User: The target is a helix-turn-helix transcriptional regulator from Actinomycetota.

Target sequence: MAKVRYSSQHTTTIEHSPRRYYPRPVTEPLPQPAMRELNLTSVLAALADPGRLATVRALAATGEACCGQVQAMAGLECGKSTMSHHLRVLRTAGITTTRVDGTHRWVSLRRTELDARFPGLLAAVLAEGASPVRPF

Starting minibinder: GSKDSADLRDEYREALKLFRAAARSNASYDRVVIYAEIFYNLLRKALTRSGDYREFRELFREAAELLARLEERRRRARRRG

Structure prediction before any mutation:
Amino acid sequence: MAKVRYSSQHTTTIEHSPRRYYPRPVTEPLPQPAMRELNLTSVLAALADPGRLATVRALAATGEACCGQVQAMAGLECGKSTMSHHLRVLRTAGITTTRVDGTHRWVSLRRTELDARFPGLLAAVLAEGASPVRPF
Amino acid sequence: GSKDSADLRDEYREALKLFRAAARSNASYDRVVIYAEIFYNLLRKALTRSGDYREFRELFREAAELLARLEERRRRARRRG
Repeated sequence: MAKVRYSSQHTTTIEHSPRRYYPRPVTEPLPQPAMRELNLTSVLAALADPGRLATVRALAATGEACCGQVQAMAGLECGKSTMSHHLRVLRTAGITTTRVDGTHRWVSLRRTELDARFPGLLAAVLAEGASPVRPF
Repeated sequence: GSKDSADLRDEYREALKLFRAAARSNASYDRVVIYAEIFYNLLRKALTRSGDYREFRELFREAAELLARLEERRRRARRRG
């Protein structure tokens, strides 16, 4: 007995449909570099833009967000083509991943991979205020 | 250390070279400062994790000096403008 793609998971021991494990199709992300292909200069260059920095900070605060809403979440007053360019630069540098789900695109930070590859980088990006040039 | 530590040190050296080049160029001042602040904070955190502080300390000192020069130029530009 077939059911919808995402049936509710009541219990693992009782099945009302032989296709209860009809898993949600694995969403394939838009092209992005593998973790080992990440390099620091490309990542820093991608973050060195006020709009892209604001975008990353907004995603850090909210987690995954729909592409159509990311601009507003970041507080950016730019055109849609400029916002699409920002998101592509972040994705190509390996900072974000874009999951496609039907007609929707969902953007999130590759936090675990960035933390593993560049320990402290996201913390440095998210630190409040300008980094002072003060001796310790 | 490990191979991963050696790779990371090389990455920091390359990032410093790019910062040096950008600081000398006509690149957007705001973008150069954003790069510098993130990189400086990253190096500071690396100093607390590295078992070999000498190389990271040298990189940190150079990055701090370059950032200080950029901030002074920013301060002068705002006074003139």

Model: All structures and binding outcomes here are computed predictions, not measurements.

User: Should I expect the binder changes I38V+A64E to leave binding intact, or alter it?

Model: Alter it, much for the worse, by prediction. Binder I38, on helix 2, rests against target L44 and V125, while A64 on helix 3 has no lasting contact. The variant has no reliable pose. Valine may underfill that hydrophobic patch, though A64E could contribute. The starting design remains the reference.

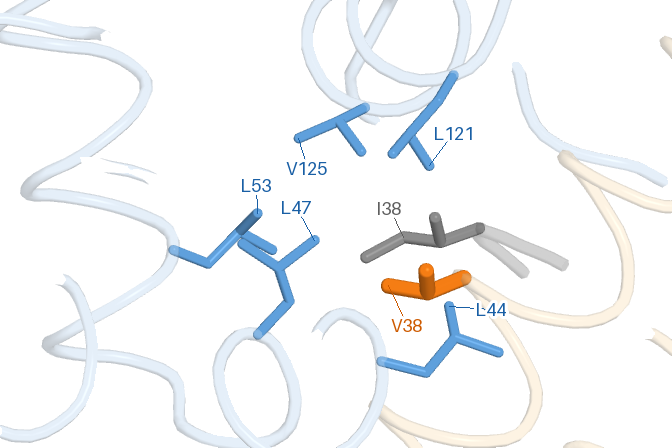
I38V near target L44 and V125, with the old side chain gray, the new one orange and target residues blue. In every panel, a dashed line is a polar contact in that particular model; the discussion ignores those that don't recur across predictions.

User: Is E11K+I34L worth synthesizing if my goal is tighter binding?

Model: No, it is predicted to bind far worse. Binder E11, on helix 1, forms a salt bridge with target R117 and a hydrogen bond to the L40 backbone. Binder I34 meets target A48, D49 and P50. No dependable pose emerges, plausibly because lysine puts a positive charge beside R117.

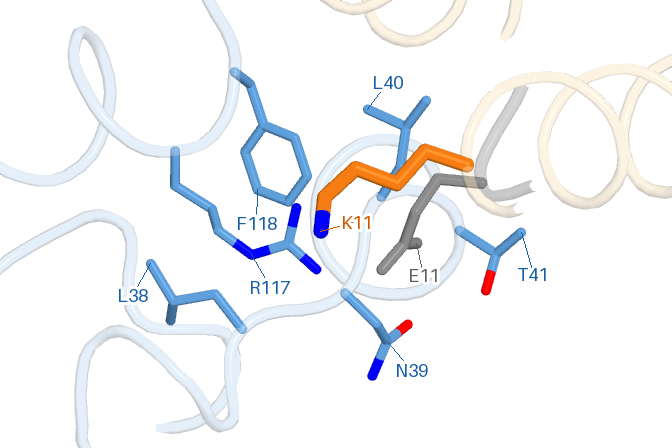
E11K overlaid on the reference pose, near target L40 and R117.

User: Would Y12E+R31L bind more weakly than the reference, or more strongly?

Model: Far more weakly, as modelled. Binder Y12 covers target L40, and binder R31 pairs with target D49. The variant cannot be placed with confidence. Putting a charge beside leucine and a hydrocarbon beside aspartate may mismatch both sites.

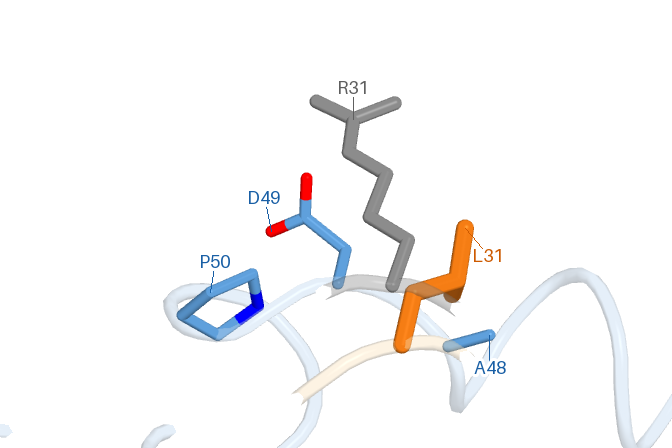
R31L overlaid on the reference pose, near target A48, D49 and P50.

User: Choose one label for E14I+K45F: beneficial, detrimental, or neutral.

Model: Strongly detrimental, in the prediction. Binder E14 only grazes target T41, while K45 on helix 2 lies along target G120, A123 and A124. With no trustworthy pose for the variant, the contacts cannot say which new hydrophobic side chain is responsible.

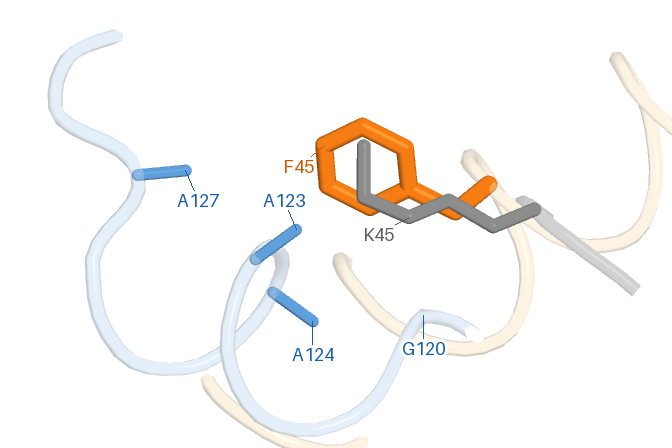
K45F near target G120, A123 and A124.

User: Should I expect L8F+I34V to preserve binding, or alter it?

Model: Alter it, with a large predicted loss. Binder L8 brushes the target's R117 to P119 stretch, and binder I34 sits against A48 to P50. The variant finds no convincing placement. Phenylalanine might crowd the first site, or valine might underfill the second.

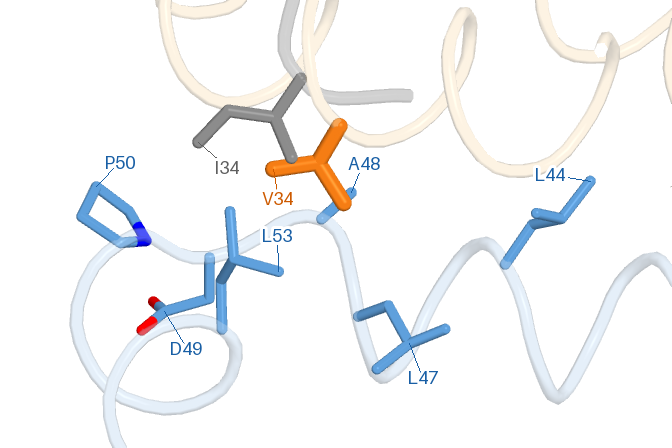
I34V overlaid on the reference pose, near target A48, D49 and P50.

User: Is L18H+E71Y worth making for tighter binding?

Model: No, much weaker binding is expected. Binder L18 on helix 1 touches target T41, whereas E71 on helix 3 has no steady partner. The new pose is uncertain. Polar histidine may spoil the leucine's packing, but this step does not separate the changes.

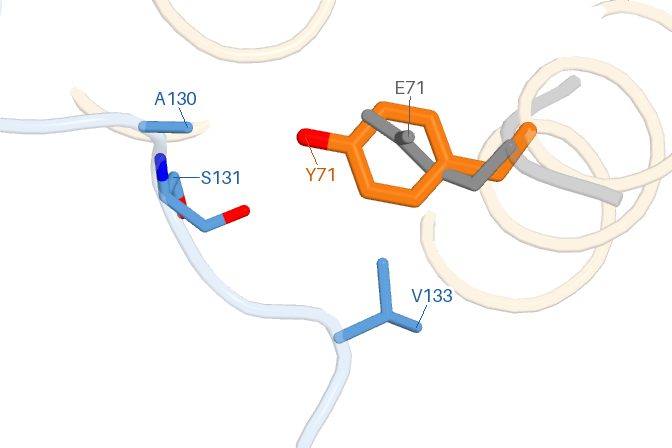
E71Y overlaid on the reference pose, near target A130, S131 and V133.

User: Would Y12S+R44F be weaker or stronger than the reference?

Model: Much weaker, by prediction. Small S12 loses the tyrosine's contact with target L40, while binder position 44, previously free, reaches target P132. The binder shifts toward new contacts with target F118 to G120, and its E11 loses both the salt bridge and the backbone hydrogen bond. Those losses probably outweigh the gains.

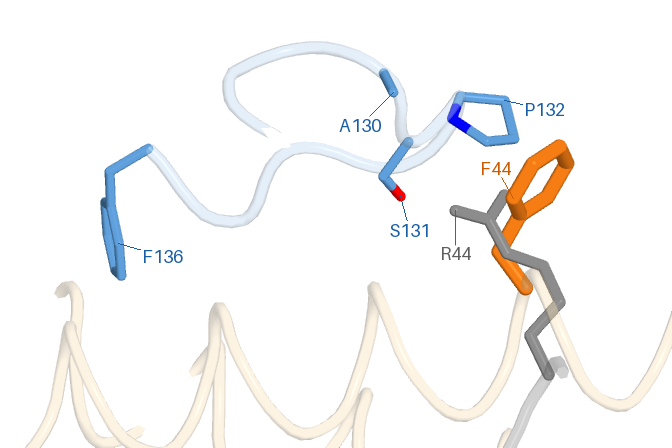
R44F near target P132 and F136.

User: Is E37M+A64M beneficial, detrimental, or neutral?

Model: Detrimental, by a wide computed margin. Binder E37 on helix 2 lies against target A130 and S131, and binder A64 has no regular contact. The methionines yield no reliable pose, so the cause stays unclear.

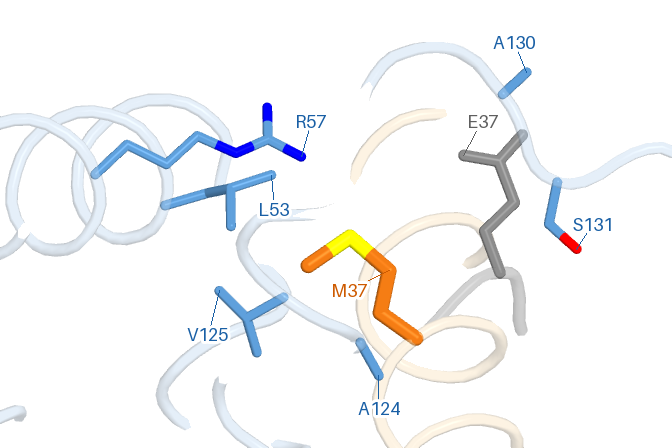
E37M overlaid on the reference pose, near target A130 and S131.

User: Should Y12F+R31D leave binding intact, or alter it?

Model: Alter it, with far worse binding predicted. No dependable pose remains. Phenylalanine retains the ring that meets target L40, but binder D31 would face target D49 with a like charge where arginine makes a salt bridge. That reversal seems the likelier cause.

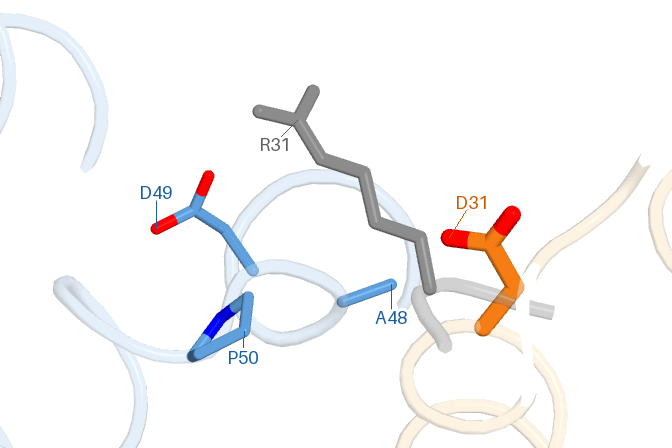
R31D overlaid on the reference pose, near target A48, D49 and P50.

User: Is K45T+A64I worth synthesizing for a tighter grip?

Model: No, it is expected to bind worse. Binder T45 gives up the lysine's contacts with target G120, A123 and A124, and binder I64 newly meets target L53 in a different pose. Threonine may be too short here, or isoleucine may favor the other arrangement.

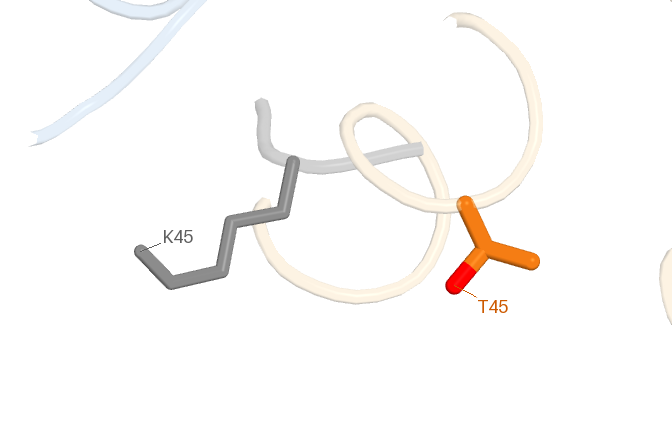
K45T, with the old binder overlaid on the new pose.

User: Would E11R+E71Q bind more weakly or more strongly?

Model: Far more weakly, as computed, and without a credible pose. Binder E71 has no steady contact to lose, whereas R11 replaces the acid paired with target R117. As with lysine, charge repulsion is a reasonable inference.

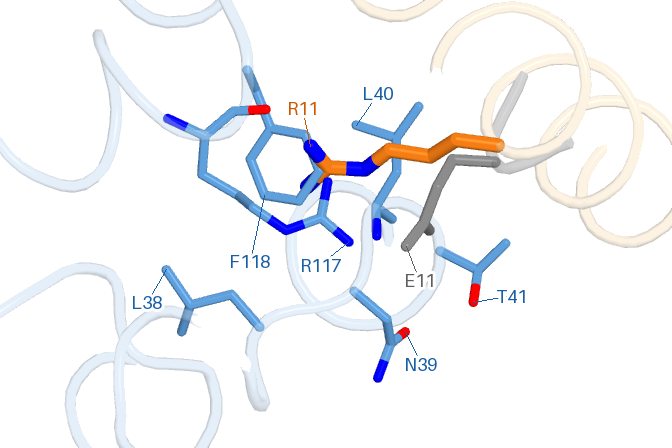
E11R overlaid on the reference pose, near target L40 and R117.

User: Choose a label for S28D+K45Y: beneficial, detrimental, or neutral.

Model: Beneficial, by prediction, so both changes enter the reference. Binder Y45 lies on target P119 and G120, replacing lysine's contacts with G120, A123 and A124, and binder R49 lets go of P119. Binder loop position 28 has no lasting contact before or after.

An aromatic ring can suit a proline-glycine surface, yet phenylalanine fares badly alongside E14I. The hydroxyl or the accompanying changes may therefore matter, and tyrosine cannot take sole credit.

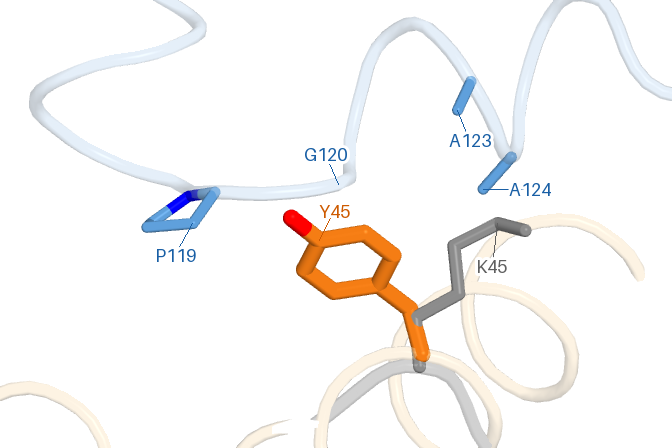
K45Y near target P119, G120, A123 and A124.

User: Should I expect Y35F+R57Y to leave binding intact, or alter it?

Model: Leave it intact, as modelled. Binder F35 keeps the tyrosine's contacts with target L44 and A48 but loses A45, suggesting that the hydroxyl is dispensable. Binder position 57 has no steady partner either way. Neither change is kept.

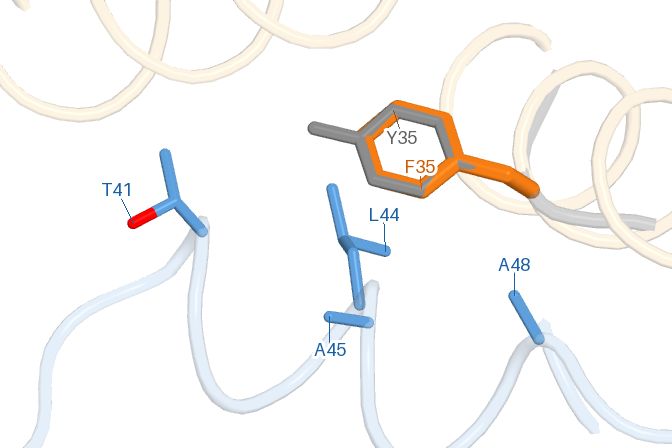
Y35F near target L44, A45 and A48.

User: Is I34A+L42Q worth making if I want tighter binding?

Model: No, predicted binding falls sharply. Binder I34 covers target A48 to P50, and binder L42 nestles among L40, G120 and L121. The variant has no reliable placement. Shortening one side chain and making the other polar probably erodes helix 2's hydrophobic face.

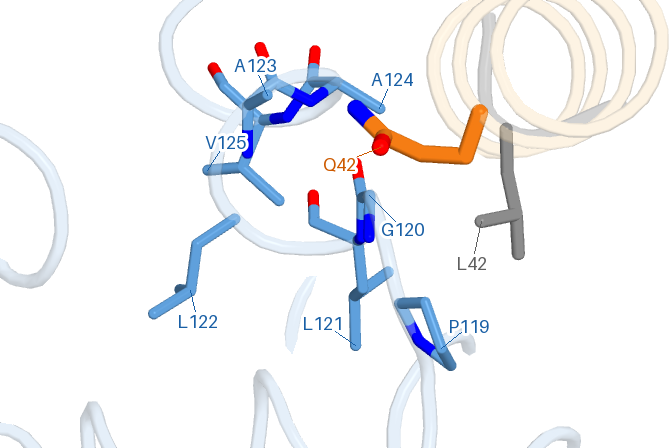
L42Q overlaid on the reference pose, near target G120 and L121.

User: Would E11L+E71H be weaker or stronger than the reference?

Model: Much weaker, in the prediction. Binder L11 still touches target L40 but loses the hydrogen bond and the R117 salt bridge. Binder position 71 goes from grazing target V133 to meeting F136. The pose shifts, taking binder Y12 and A15 off L40, which suggests that packing alone cannot replace glutamate's polar anchoring.

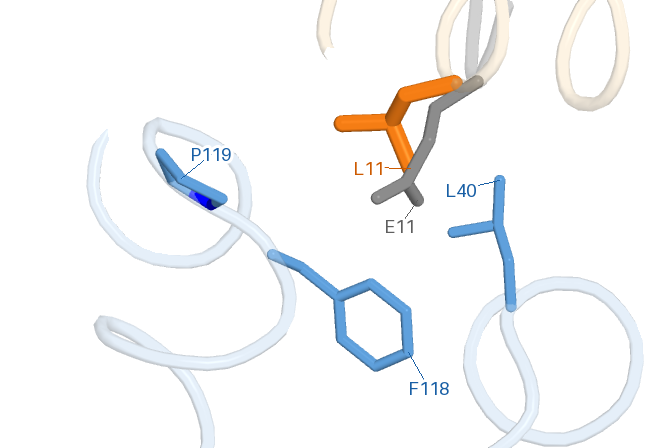
E11L near target L40, F118 and P119, with the old binder overlaid on the new pose.

User: Which label fits V33H+R74M: beneficial, detrimental, or neutral?

Model: Beneficial, as computed, and both changes join the reference. Neither binder position, on helices 2 and 3 respectively, holds a target contact before or after. Binder E11 gains a contact with target F118, so the effect may be indirect, but the contacts do not really explain it.

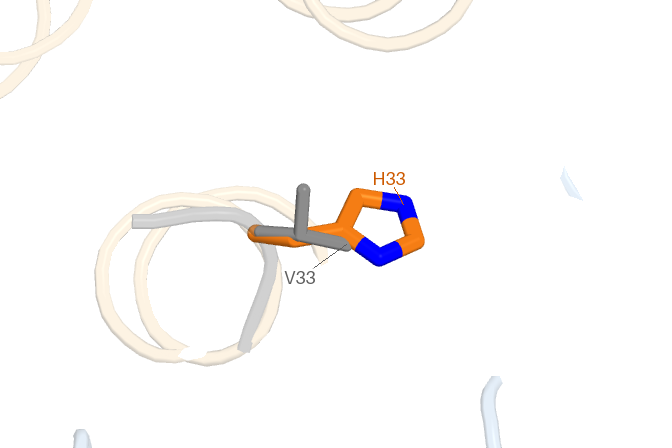
V33H on the binder.

User: Should D7L+F39L preserve binding, or alter it?

Model: Preserve it, by prediction. Binder L7 loses aspartate's salt bridge with target R117, while binder L39 still meets target L44. Elsewhere, binder E14 gains target T41 and binder E11 leaves F118. The D7 bridge appears expendable in this pairing. The reference stands.

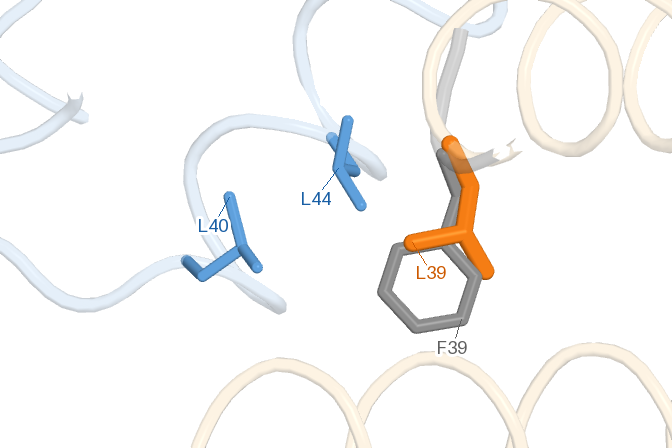
F39L near target L40 and L44.

User: Is R31H+F39L worth synthesizing for tighter binding?

Model: Probably not, as predicted binding looks unchanged. Binder H31 trades the salt bridge with target D49 for a hydrogen bond, adds contact with P50 and avoids arginine's like charge near target R52. These effects may balance. Binder L39 again touches target L44, and neither change is kept.

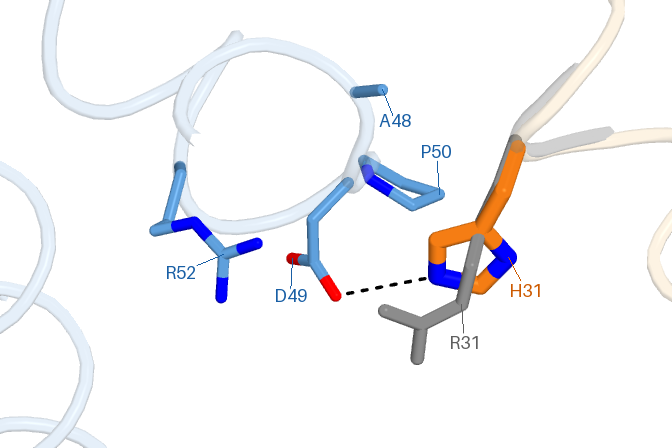
R31H near target A48, D49, P50 and R52.

User: Which design is best overall?

Model: The one carrying S28D+K45Y and V33H+R74M. It is predicted to bind far better than the start, with a confidently modelled interface.

Final sequence: GSKDSADLRDEYREALKLFRAAARSNADYDRVHIYAEIFYNLLRYALTRSGDYREFRELFREAAELLARLEERMRRARRRG

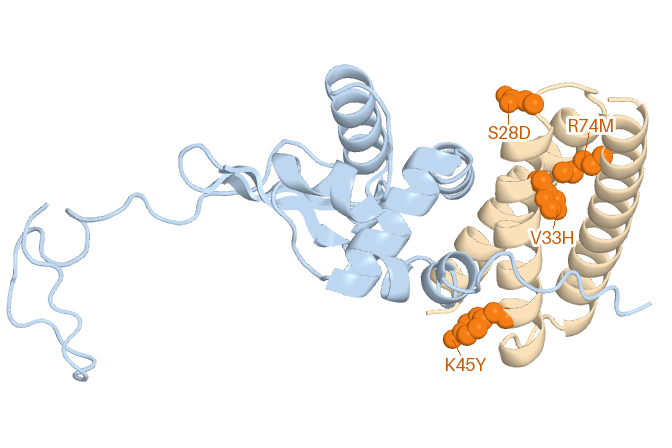
The final complex, with the target pale blue, the binder pale orange and side chains that differ from the start as orange spheres.

User: What does this target want from a binder?

Model: The predictions favor a hydrophobic face on binder helix 2, with I34 against target A48 to P50 and L53, I38 against L44, L47 and V125, and L42 against L40, G120 and L121. Binder positions 35 and 39 also cover target L44, accepting tyrosine or phenylalanine at 35 and phenylalanine or leucine at 39. On helix 1, Y12 and A15 cover target L40, and L18 meets T41.

They also favor polar anchors around that face: glutamate at binder 11 for target R117 and the L40 backbone, and arginine or histidine at binder 31 for target D49. Binder Y45, over target P119 and G120, is favored together with D28, as is the pair H33 and M74.

They disfavor variants with a positive or hydrophobic residue at binder 11, aspartate or leucine at 31, smaller side chains at 12, 34 or 38, or polar ones at 18 or 42. Even conservative swaps at 12 and 34 appear in poor variants. Every step pairs two changes, so these single-position preferences remain inferences.